A tryptophan, set beside a tyrosine on a helix, is the most distinctive residue of this site on the pyrin domain of human NACHT, LRR and PYD domains-containing protein 2. The binder facing it is an antibody Fv, made of a heavy and a light variable domain. Every structure and binding effect described here is computed rather than measured.

Target sequence: MVSSAQMGFNLQALLEQLSQDELSKFKYLITTFSLAHELQKIPHKEVDKADGKQLVEILTTHCDSYWVEMASLQVFEKMHRMDLSERAKDEVRE

Starting Fv: VH: QITLKESGPTLVKPTQTLTLTCTVSGFSLSRHVVHWIRQPPGKALEWLGVIVYTGNAYYNAAFMSRLTITKDNSKNQVVLTMNNMDPVDTATYYCARLVFPNPPQEYWGQGTLVTVSS VL: DIQMTQSPSSLSASVGDRVTITCKASQDPSFFFAWYQQKPGKAPKLLIYDVSKRATGVPDRFSGSGYGTDFTFTISSLQPEDIATYFCQQQYLYPLTFGQGTKLEIK

Co-folded model of the target and the binder:
Amino acid sequence: MVSSAQMGFNLQALLEQLSQDELSKFKYLITTFSLAHELQKIPHKEVDKADGKQLVEILTTHCDSYWVEMASLQVFEKMHRMDLSERAKDEVRE
Amino acid sequence: QITLKESGPTLVKPTQTLTLTCTVSGFSLSRHVVHWIRQPPGKALEWLGVIVYTGNAYYNAAFMSRLTITKDNSKNQVVLTMNNMDPVDTATYYCARLVFPNPPQEYWGQGTLVTVSS
Amino acid sequence: DIQMTQSPSSLSASVGDRVTITCKASQDPSFFFAWYQQKPGKAPKLLIYDVSKRATGVPDRFSGSGYGTDFTFTISSLQPEDIATYFCQQQYLYPLTFGQGTKLEIK
Repeated sequence: MVSSAQMGFNLQALLEQLSQDELSKFKYLITTFSLAHELQKIPHKEVDKADGKQLVEILTTHCDSYWVEMASLQVFEKMHRMDLSERAKDEVRE
Repeated sequence: QITLKESGPTLVKPTQTLTLTCTVSGFSLSRHVVHWIRQPPGKALEWLGVIVYTGNAYYNAAFMSRLTITKDNSKNQVVLTMNNMDPVDTATYYCARLVFPNPPQEYWGQGTLVTVSS
Repeated sequence: DIQMTQSPSSLSASVGDRVTITCKASQDPSFFFAWYQQKPGKAPKLLIYDVSKRATGVPDRFSGSGYGTDFTFTISSLQPEDIATYFCQQQYLYPLTFGQGTKLEIK
């Protein structure tokens, strides 16, 4: 039995709030401009057709979940989705 | 109240190993990361590395051959070990809880000056 | 690594003056750029993050701007308590890197 990935907030649920265009923008930004070099090395074709759940699995396979979380907050802010970054921070503050 | 405090020797001889301990309070190392940053007198801050909540450490390539960061979550301690110290490593060493890229709840220790000389 | 080059290295100004410090990054750090204040014997204090946003509790006389690789930090009306060293930082790529600092003094 495999343990769930440990994250400070539910990234999948936040990604599911994005439209398809927004999700595509998220994929571009997180694989191109993220804090973590490991995420910048993910081939775009690997993420191209991923839904929110698949995307989280791909990102956390390539990079420590902490860096995935931090990069995701960066990307939400870059996308002007401060509502999602604030929700994530509220989950972590507890 | 969130605090970090560096402790360890303030004088080290060349070639010796430096060990510094960062003791944290007010937050859990299982949920937060700690950075090590140093500042040589009169010079720029230098990022040394970070230990993340999973226990993995990531280092500045300039130091990684002689730098190790570990932690003990139950003791609220993060430990920096730097081998083969040289007079150019004389600096104030800080541990810090930094939040990137988000707004500013940064917490820095007061810093400890480590002098490397014969 | 992204290198950060500040100008000037030191600056002397009078209370009430407008002070401007610049920083050039060797690569575009996008929005992942900050300014810090450091007083002697103290840890750095974050003033500006995301290029232009003031950290909590930072007076509005402090501001930041920039585009591409060129960034500017401004104190609109210098106060006596602003004596410090100021430096820029990029947060775009690891290792995190800092400018060498600008020492600000009051005439």

Numbering runs sequentially along each chain and follows no antibody convention. That aromatic pair is target Trp67 and Tyr66, and at the start it is covered by heavy Val33, Val50, Val52, Tyr53 and Tyr58, together with light Tyr94. Nearby, heavy Thr54 and Asn56 hydrogen-bond to target Asp64, and heavy Pro101 in CDR-H3 rests on target Leu73 and Gln74. Each design is made from the current lead, the best design so far, which is initially the starting Fv.

Design 1 combines heavy P103Q with light F31Q+K53W, and predicted affinity falls sharply. In the current lead, light Phe31 only grazes target Lys78, while heavy Pro103 and light Lys53 have no stable contact. The variant cannot be placed reliably on the target, so the contacts do not explain the loss, and no single edit can be blamed. All three are dropped.

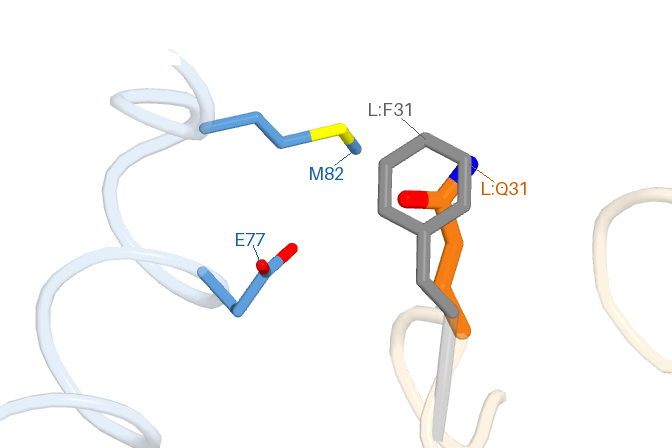
Light F31Q near target Glu77 and Met82, with the old binder overlaid on the new pose, the old side chain gray, the new one orange and target residues blue. Each close-up shows one of several predicted models, with close polar atoms joined by dashes; the text follows the consensus of the predictions, so the two can differ.

Design 2 makes heavy F100I in CDR-H3, and the predicted effect on binding is probably negative. Heavy Phe100 makes only glancing contact with target Met70. Isoleucine keeps the position hydrophobic but exchanges a flat ring for a branched chain, and no dependable bound structure emerges to show what it does. The current lead is unchanged.

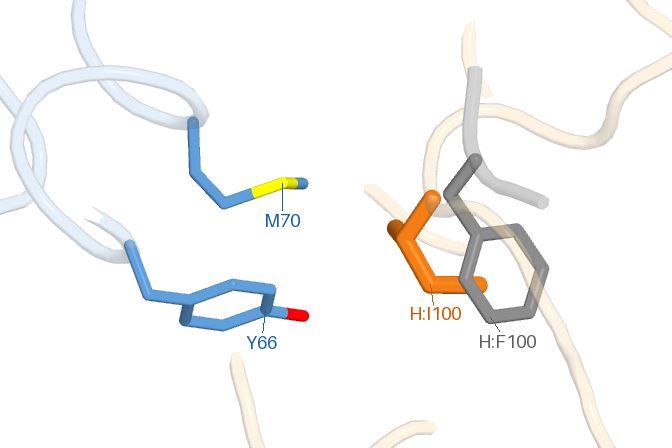
Heavy F100I beside target Tyr66 and Met70, with the old binder overlaid on the new pose.

Design 3 joins heavy Y53T to light F32H+Y94W, and versus the current lead it is predicted to be much the weaker binder. Each edit replaces an interface aromatic. Heavy Tyr53 lies against target Tyr66 and hydrogen-bonds to its backbone and to target Glu69. Light Phe32 covers target Gln74, and light Tyr94 meets target Leu35 and Trp67. Threonine is probably too short to do the tyrosine's work, but the variant's placement is uncertain and the three effects cannot be separated. None of the edits is kept.

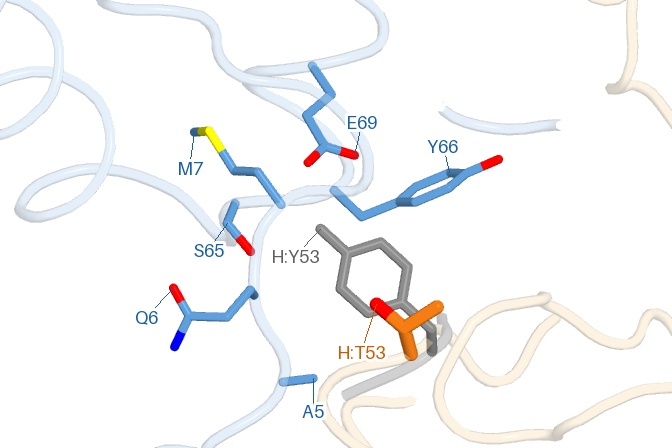
Heavy Y53T among target residues including Gln6, Ser65, Tyr66 and Glu69.

Design 4 makes light L93S in CDR-L3, and predicted affinity is neither clearly gained nor lost. The leucine skims target His37 and Gln40, and the serine skims target Leu35. The binder also shifts, bringing heavy Thr54 against target Ser4 and heavy Pro101 against target Val92 and Arg93. New contacts need not add up to a better prediction, and the edit is not carried forward.

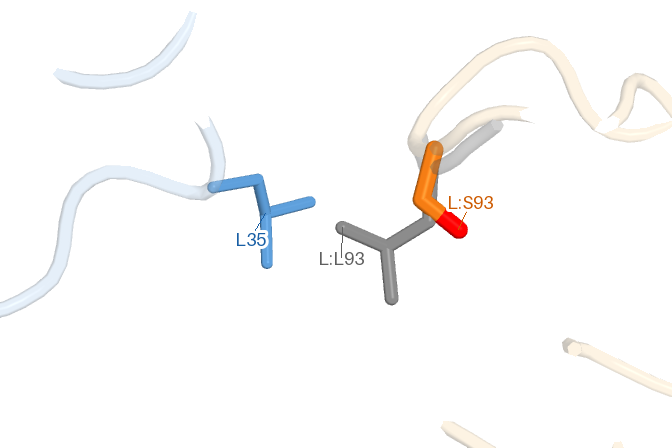
Light L93S near target Leu35, with the old binder superposed on the new pose.

Design 5 makes light Q91Y in the same loop, and predicted affinity stays about the same. The glutamine brushes target Leu35, whereas the larger tyrosine finds no lasting partner. The binder moves so that heavy Thr54 meets target Val2 and heavy Phe100 meets target Leu73 and Lys89. Neither side chain at light position 91 seems to contribute much directly, and the starting Fv remains the current lead.

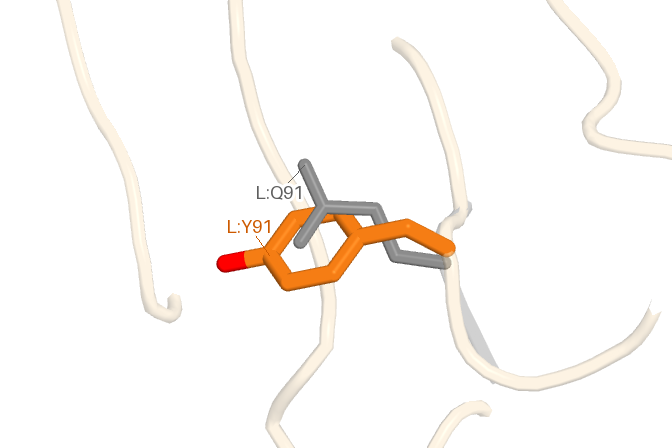
Light Q91Y, with the old binder overlaid on the new pose and no target residue close enough to draw.

Design 6 makes heavy P101N, and the computed effect on binding is strongly positive. Where the proline sits on target Leu73 and Gln74, the asparagine lies against target Lys89 and Val92 in a shifted pose. Its neighbor, heavy Asn102, gains a hydrogen bond to target Glu86, and heavy Val52 and Asn56 close in on target Asp64. Proline restricts the backbone and lacks an amide hydrogen, so replacing it may let CDR-H3 settle against this charged helix, where a polar side chain is at home. This design becomes the current lead.

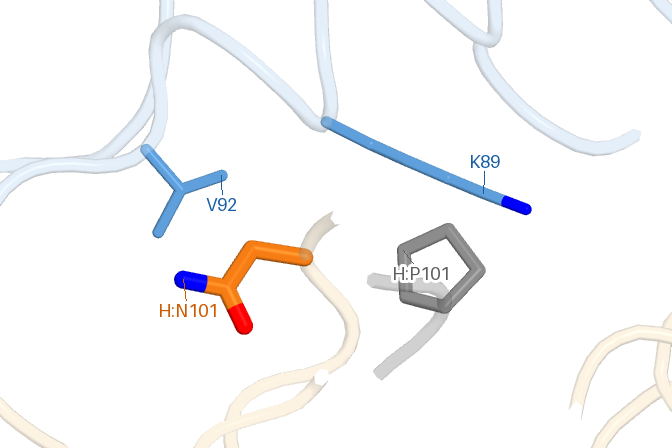
Heavy P101N beside target Lys89 and Val92, with the old binder superposed on the new pose.

Design 7 makes light F31K in CDR-L1, and versus the current lead it is expected to bind far more weakly. Light Phe31 now rests on target Glu77 and Met82, while the lysine variant has no trustworthy bound arrangement. A nearby glutamate does not guarantee a useful salt bridge. The likely inference is that the ring's hydrophobic contact with the methionine is worth more than an added charge. The phenylalanine stays.

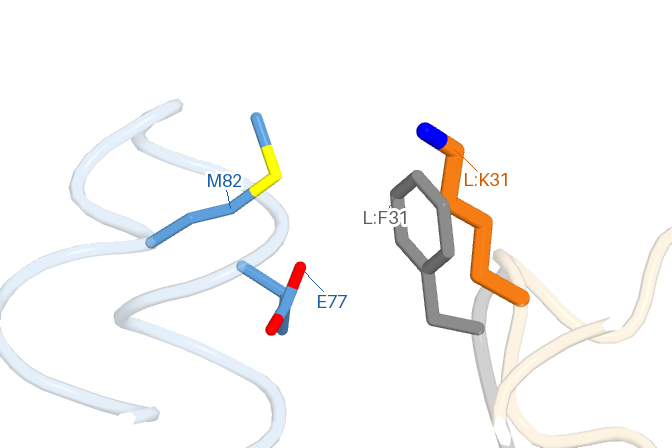
Light F31K next to target Glu77 and Met82.

Design 8 makes heavy N101I, and a great deal of predicted affinity is lost. The asparagine touches target Lys89 and Val92, but with isoleucine the binder's position becomes uncertain. Isoleucine removes the polar amide and branches close to the backbone, and either change could disfavor the loop's shape. The edit is discarded.

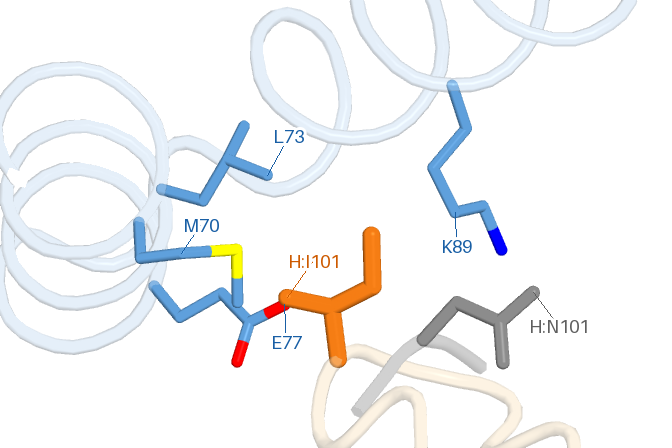
Heavy N101I among target Met70, Leu73, Glu77 and Lys89, with the old binder overlaid on the new pose.

Design 9 makes heavy N101T, and predicted affinity goes down. Threonine keeps the contact with target Val92 but loses target Lys89. Gains elsewhere, including heavy Tyr53 against target Ser65 and light Tyr94 against target Tyr66, do not compensate. Threonine branches like isoleucine but is polar, and it costs less. Taken with proline, these variants suggest that the position favors both polarity and backbone freedom. Heavy Asn101 is retained.

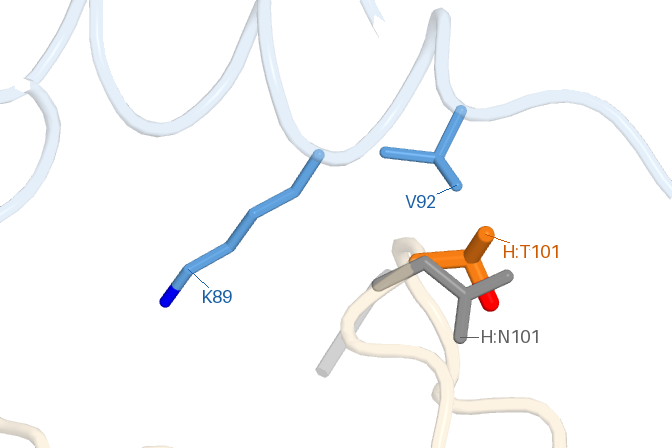
Heavy N101T beside target Lys89 and Val92.

Design 10 makes heavy H32Y in CDR-H1, and the modelled effect on binding is roughly neutral. The histidine lies against target Glu94, whereas the tyrosine leans on target Arg93 and hydrogen-bonds to its backbone. Heavy Tyr53 and the backbone of heavy Arg31 also bond to that arginine. However, heavy Asn56 and Tyr58 lose their packing against target Asp64, and heavy Asn101 leaves target Val92. Gains and losses appear to cancel, so the current lead stands.

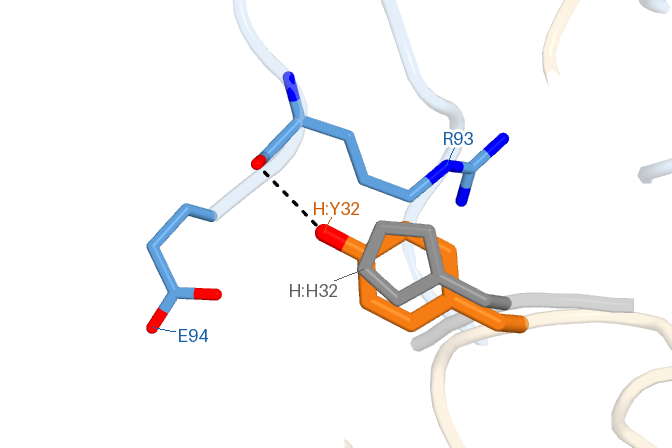
Heavy H32Y near target Arg93 and Glu94.

Design 11 makes heavy R31E+Y53W+V99M, and versus the current lead it is predicted to be the stronger binder. Heavy Arg31 only grazes target Gln6, and the glutamate replacing it has no stable contact. Heavy Trp53 gives up the tyrosine's hydrogen bond to target Glu69, but stays on target Tyr66 and both covers and hydrogen-bonds to target Ser65. Heavy Met99 reaches target Glu94, where the valine touches target Val92. Elsewhere, heavy Thr54 gains packing against target Asp64, and heavy Asn101 loses target Lys89. A broad indole ring with a hydrogen-bond donor plausibly suits the serine and tyrosine surface, but no variant isolates its contribution. All three edits pass into the current lead.

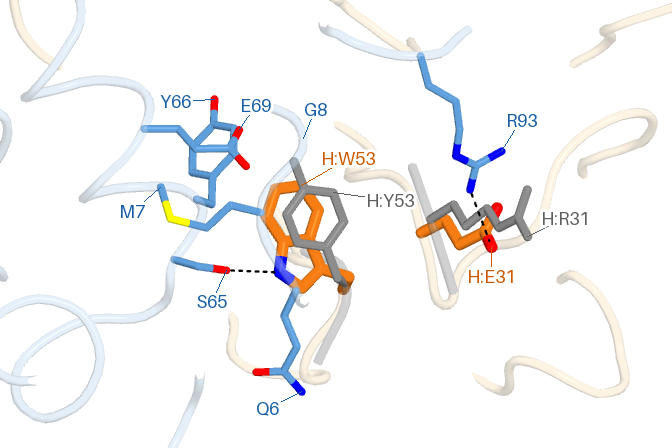
Heavy R31E+Y53W among target residues including Gln6, Ser65, Tyr66, Glu69 and Arg93.

Design 12 combines heavy T54R with light F31N+L93E, and predicted affinity is lost as a result. Heavy Thr54 both touches and hydrogen-bonds to target Asp64. The longer arginine reaches over to bond with target Gln6, holding the aspartate only through its own backbone. Heavy Asn56 and Tyr58 lose their hydrogen bonds to target Asp64, as does heavy Trp53 to target Ser65, despite some new packing nearby. Light Asn31 trades the ring's contact with target Met82 for packing and a backbone hydrogen bond at target Glu77. Light Glu93 merely brushes target Leu35, where the leucine rests on target Phe33 and Leu35. Either the disrupted hydrogen bonds or the lost hydrophobic contacts could be responsible, and the edits are dropped.

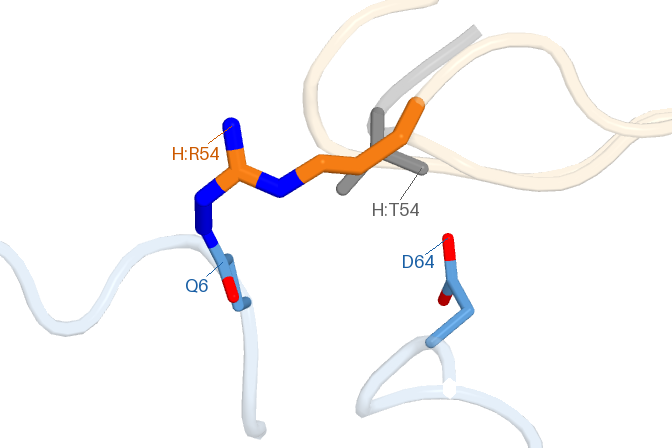
Heavy T54R near target Gln6 and Asp64.

Design 13 makes heavy H32N, and predicted affinity is essentially unchanged. In the current lead the histidine only skims target Arg93 and Glu94. The asparagine has no steady partner, although light Tyr94 picks up target Leu35. Since neither tyrosine nor asparagine makes much difference here, this looks like a tolerant edge position. The histidine is kept.

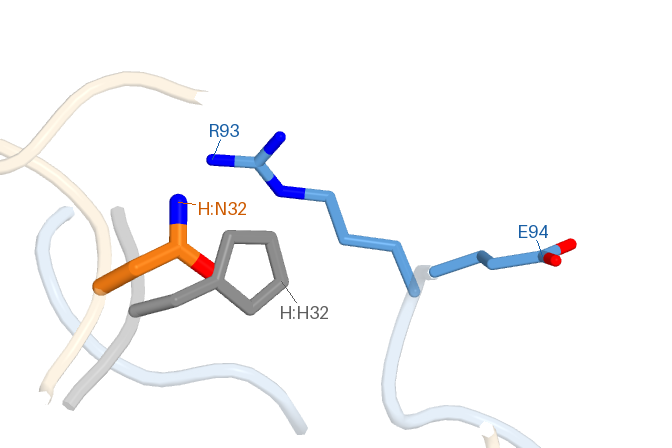
Heavy H32N near target Arg93 and Glu94.

Design 14 makes heavy F100V, and the predicted effect on binding is positive. The phenylalanine rests on target Met70, while the smaller valine meets both target Met70 and Leu73, and light Tyr94 gains target Leu35. A compact side chain may fit this hydrophobic patch more closely. Yet the similar isoleucine is probably unfavorable in the starting Fv, so smaller is not automatically better. The difference could lie in isoleucine's extra carbon or in the edits adopted since, including those on either side. The valine is carried forward.

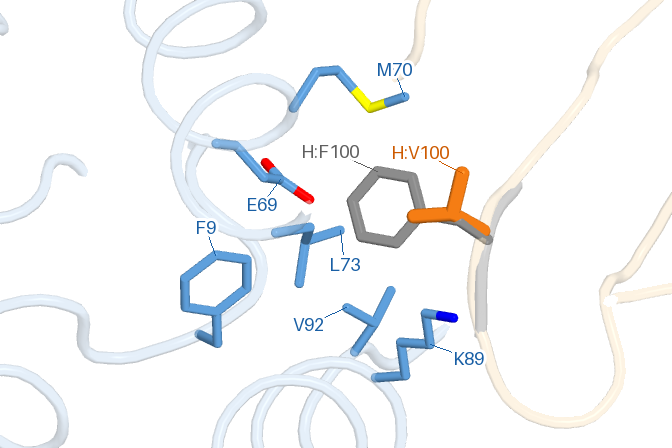
Heavy F100V among target residues including Met70, Leu73, Lys89 and Val92.

The best design overall carries heavy R31E+Y53W+V99M+F100V+P101N with an unchanged light chain. It is predicted to bind far better than the starting Fv, although confidence in its modelled interface is only moderate.

Final Fv: VH: QITLKESGPTLVKPTQTLTLTCTVSGFSLSEHVVHWIRQPPGKALEWLGVIVWTGNAYYNAAFMSRLTITKDNSKNQVVLTMNNMDPVDTATYYCARLMVNNPPQEYWGQGTLVTVSS VL: DIQMTQSPSSLSASVGDRVTITCKASQDPSFFFAWYQQKPGKAPKLLIYDVSKRATGVPDRFSGSGYGTDFTFTISSLQPEDIATYFCQQQYLYPLTFGQGTKLEIK

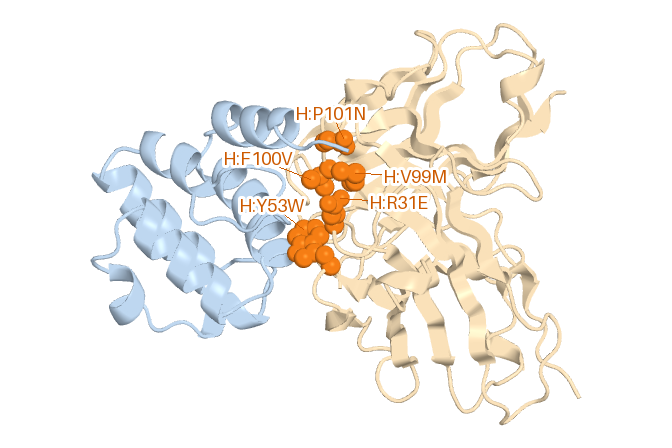
The whole final complex, with the target pale blue, the binder pale orange and the side chains that differ from the start as orange spheres.

The predictions favor a binder that covers target Tyr66 and Trp67 with valines and aromatic rings, here heavy Val33, Val50, Val52, Trp53 and Tyr58 and light Tyr94. Beside that patch, they favor neutral hydrogen-bond donors around target Asp64, supplied by heavy Thr54, Asn56 and Tyr58. In CDR-H3, the clearest preference is for asparagine at heavy 101, against target Val92. In the final loop, a small hydrophobic side chain at heavy 100 suits target Met70 and Leu73.

The target's charged stretch takes polar and charged partners, although their individual worth is untested. Heavy Asn102 hydrogen-bonds to target Glu86 and Asp90, and salt bridges join heavy Arg97 to target Glu94, light Asp50 to target Lys89, and light Lys53 to target Glu86.

The predictions also favor keeping a phenylalanine at light 31 against target Met82. They argue against lysine there, and against proline or a beta-branched residue at heavy 101. More tentatively, because those edits come in groups, they discourage shrinking the ring at heavy 53 or putting a long side chain at heavy 54, amid the hydrogen bonds to target Asp64.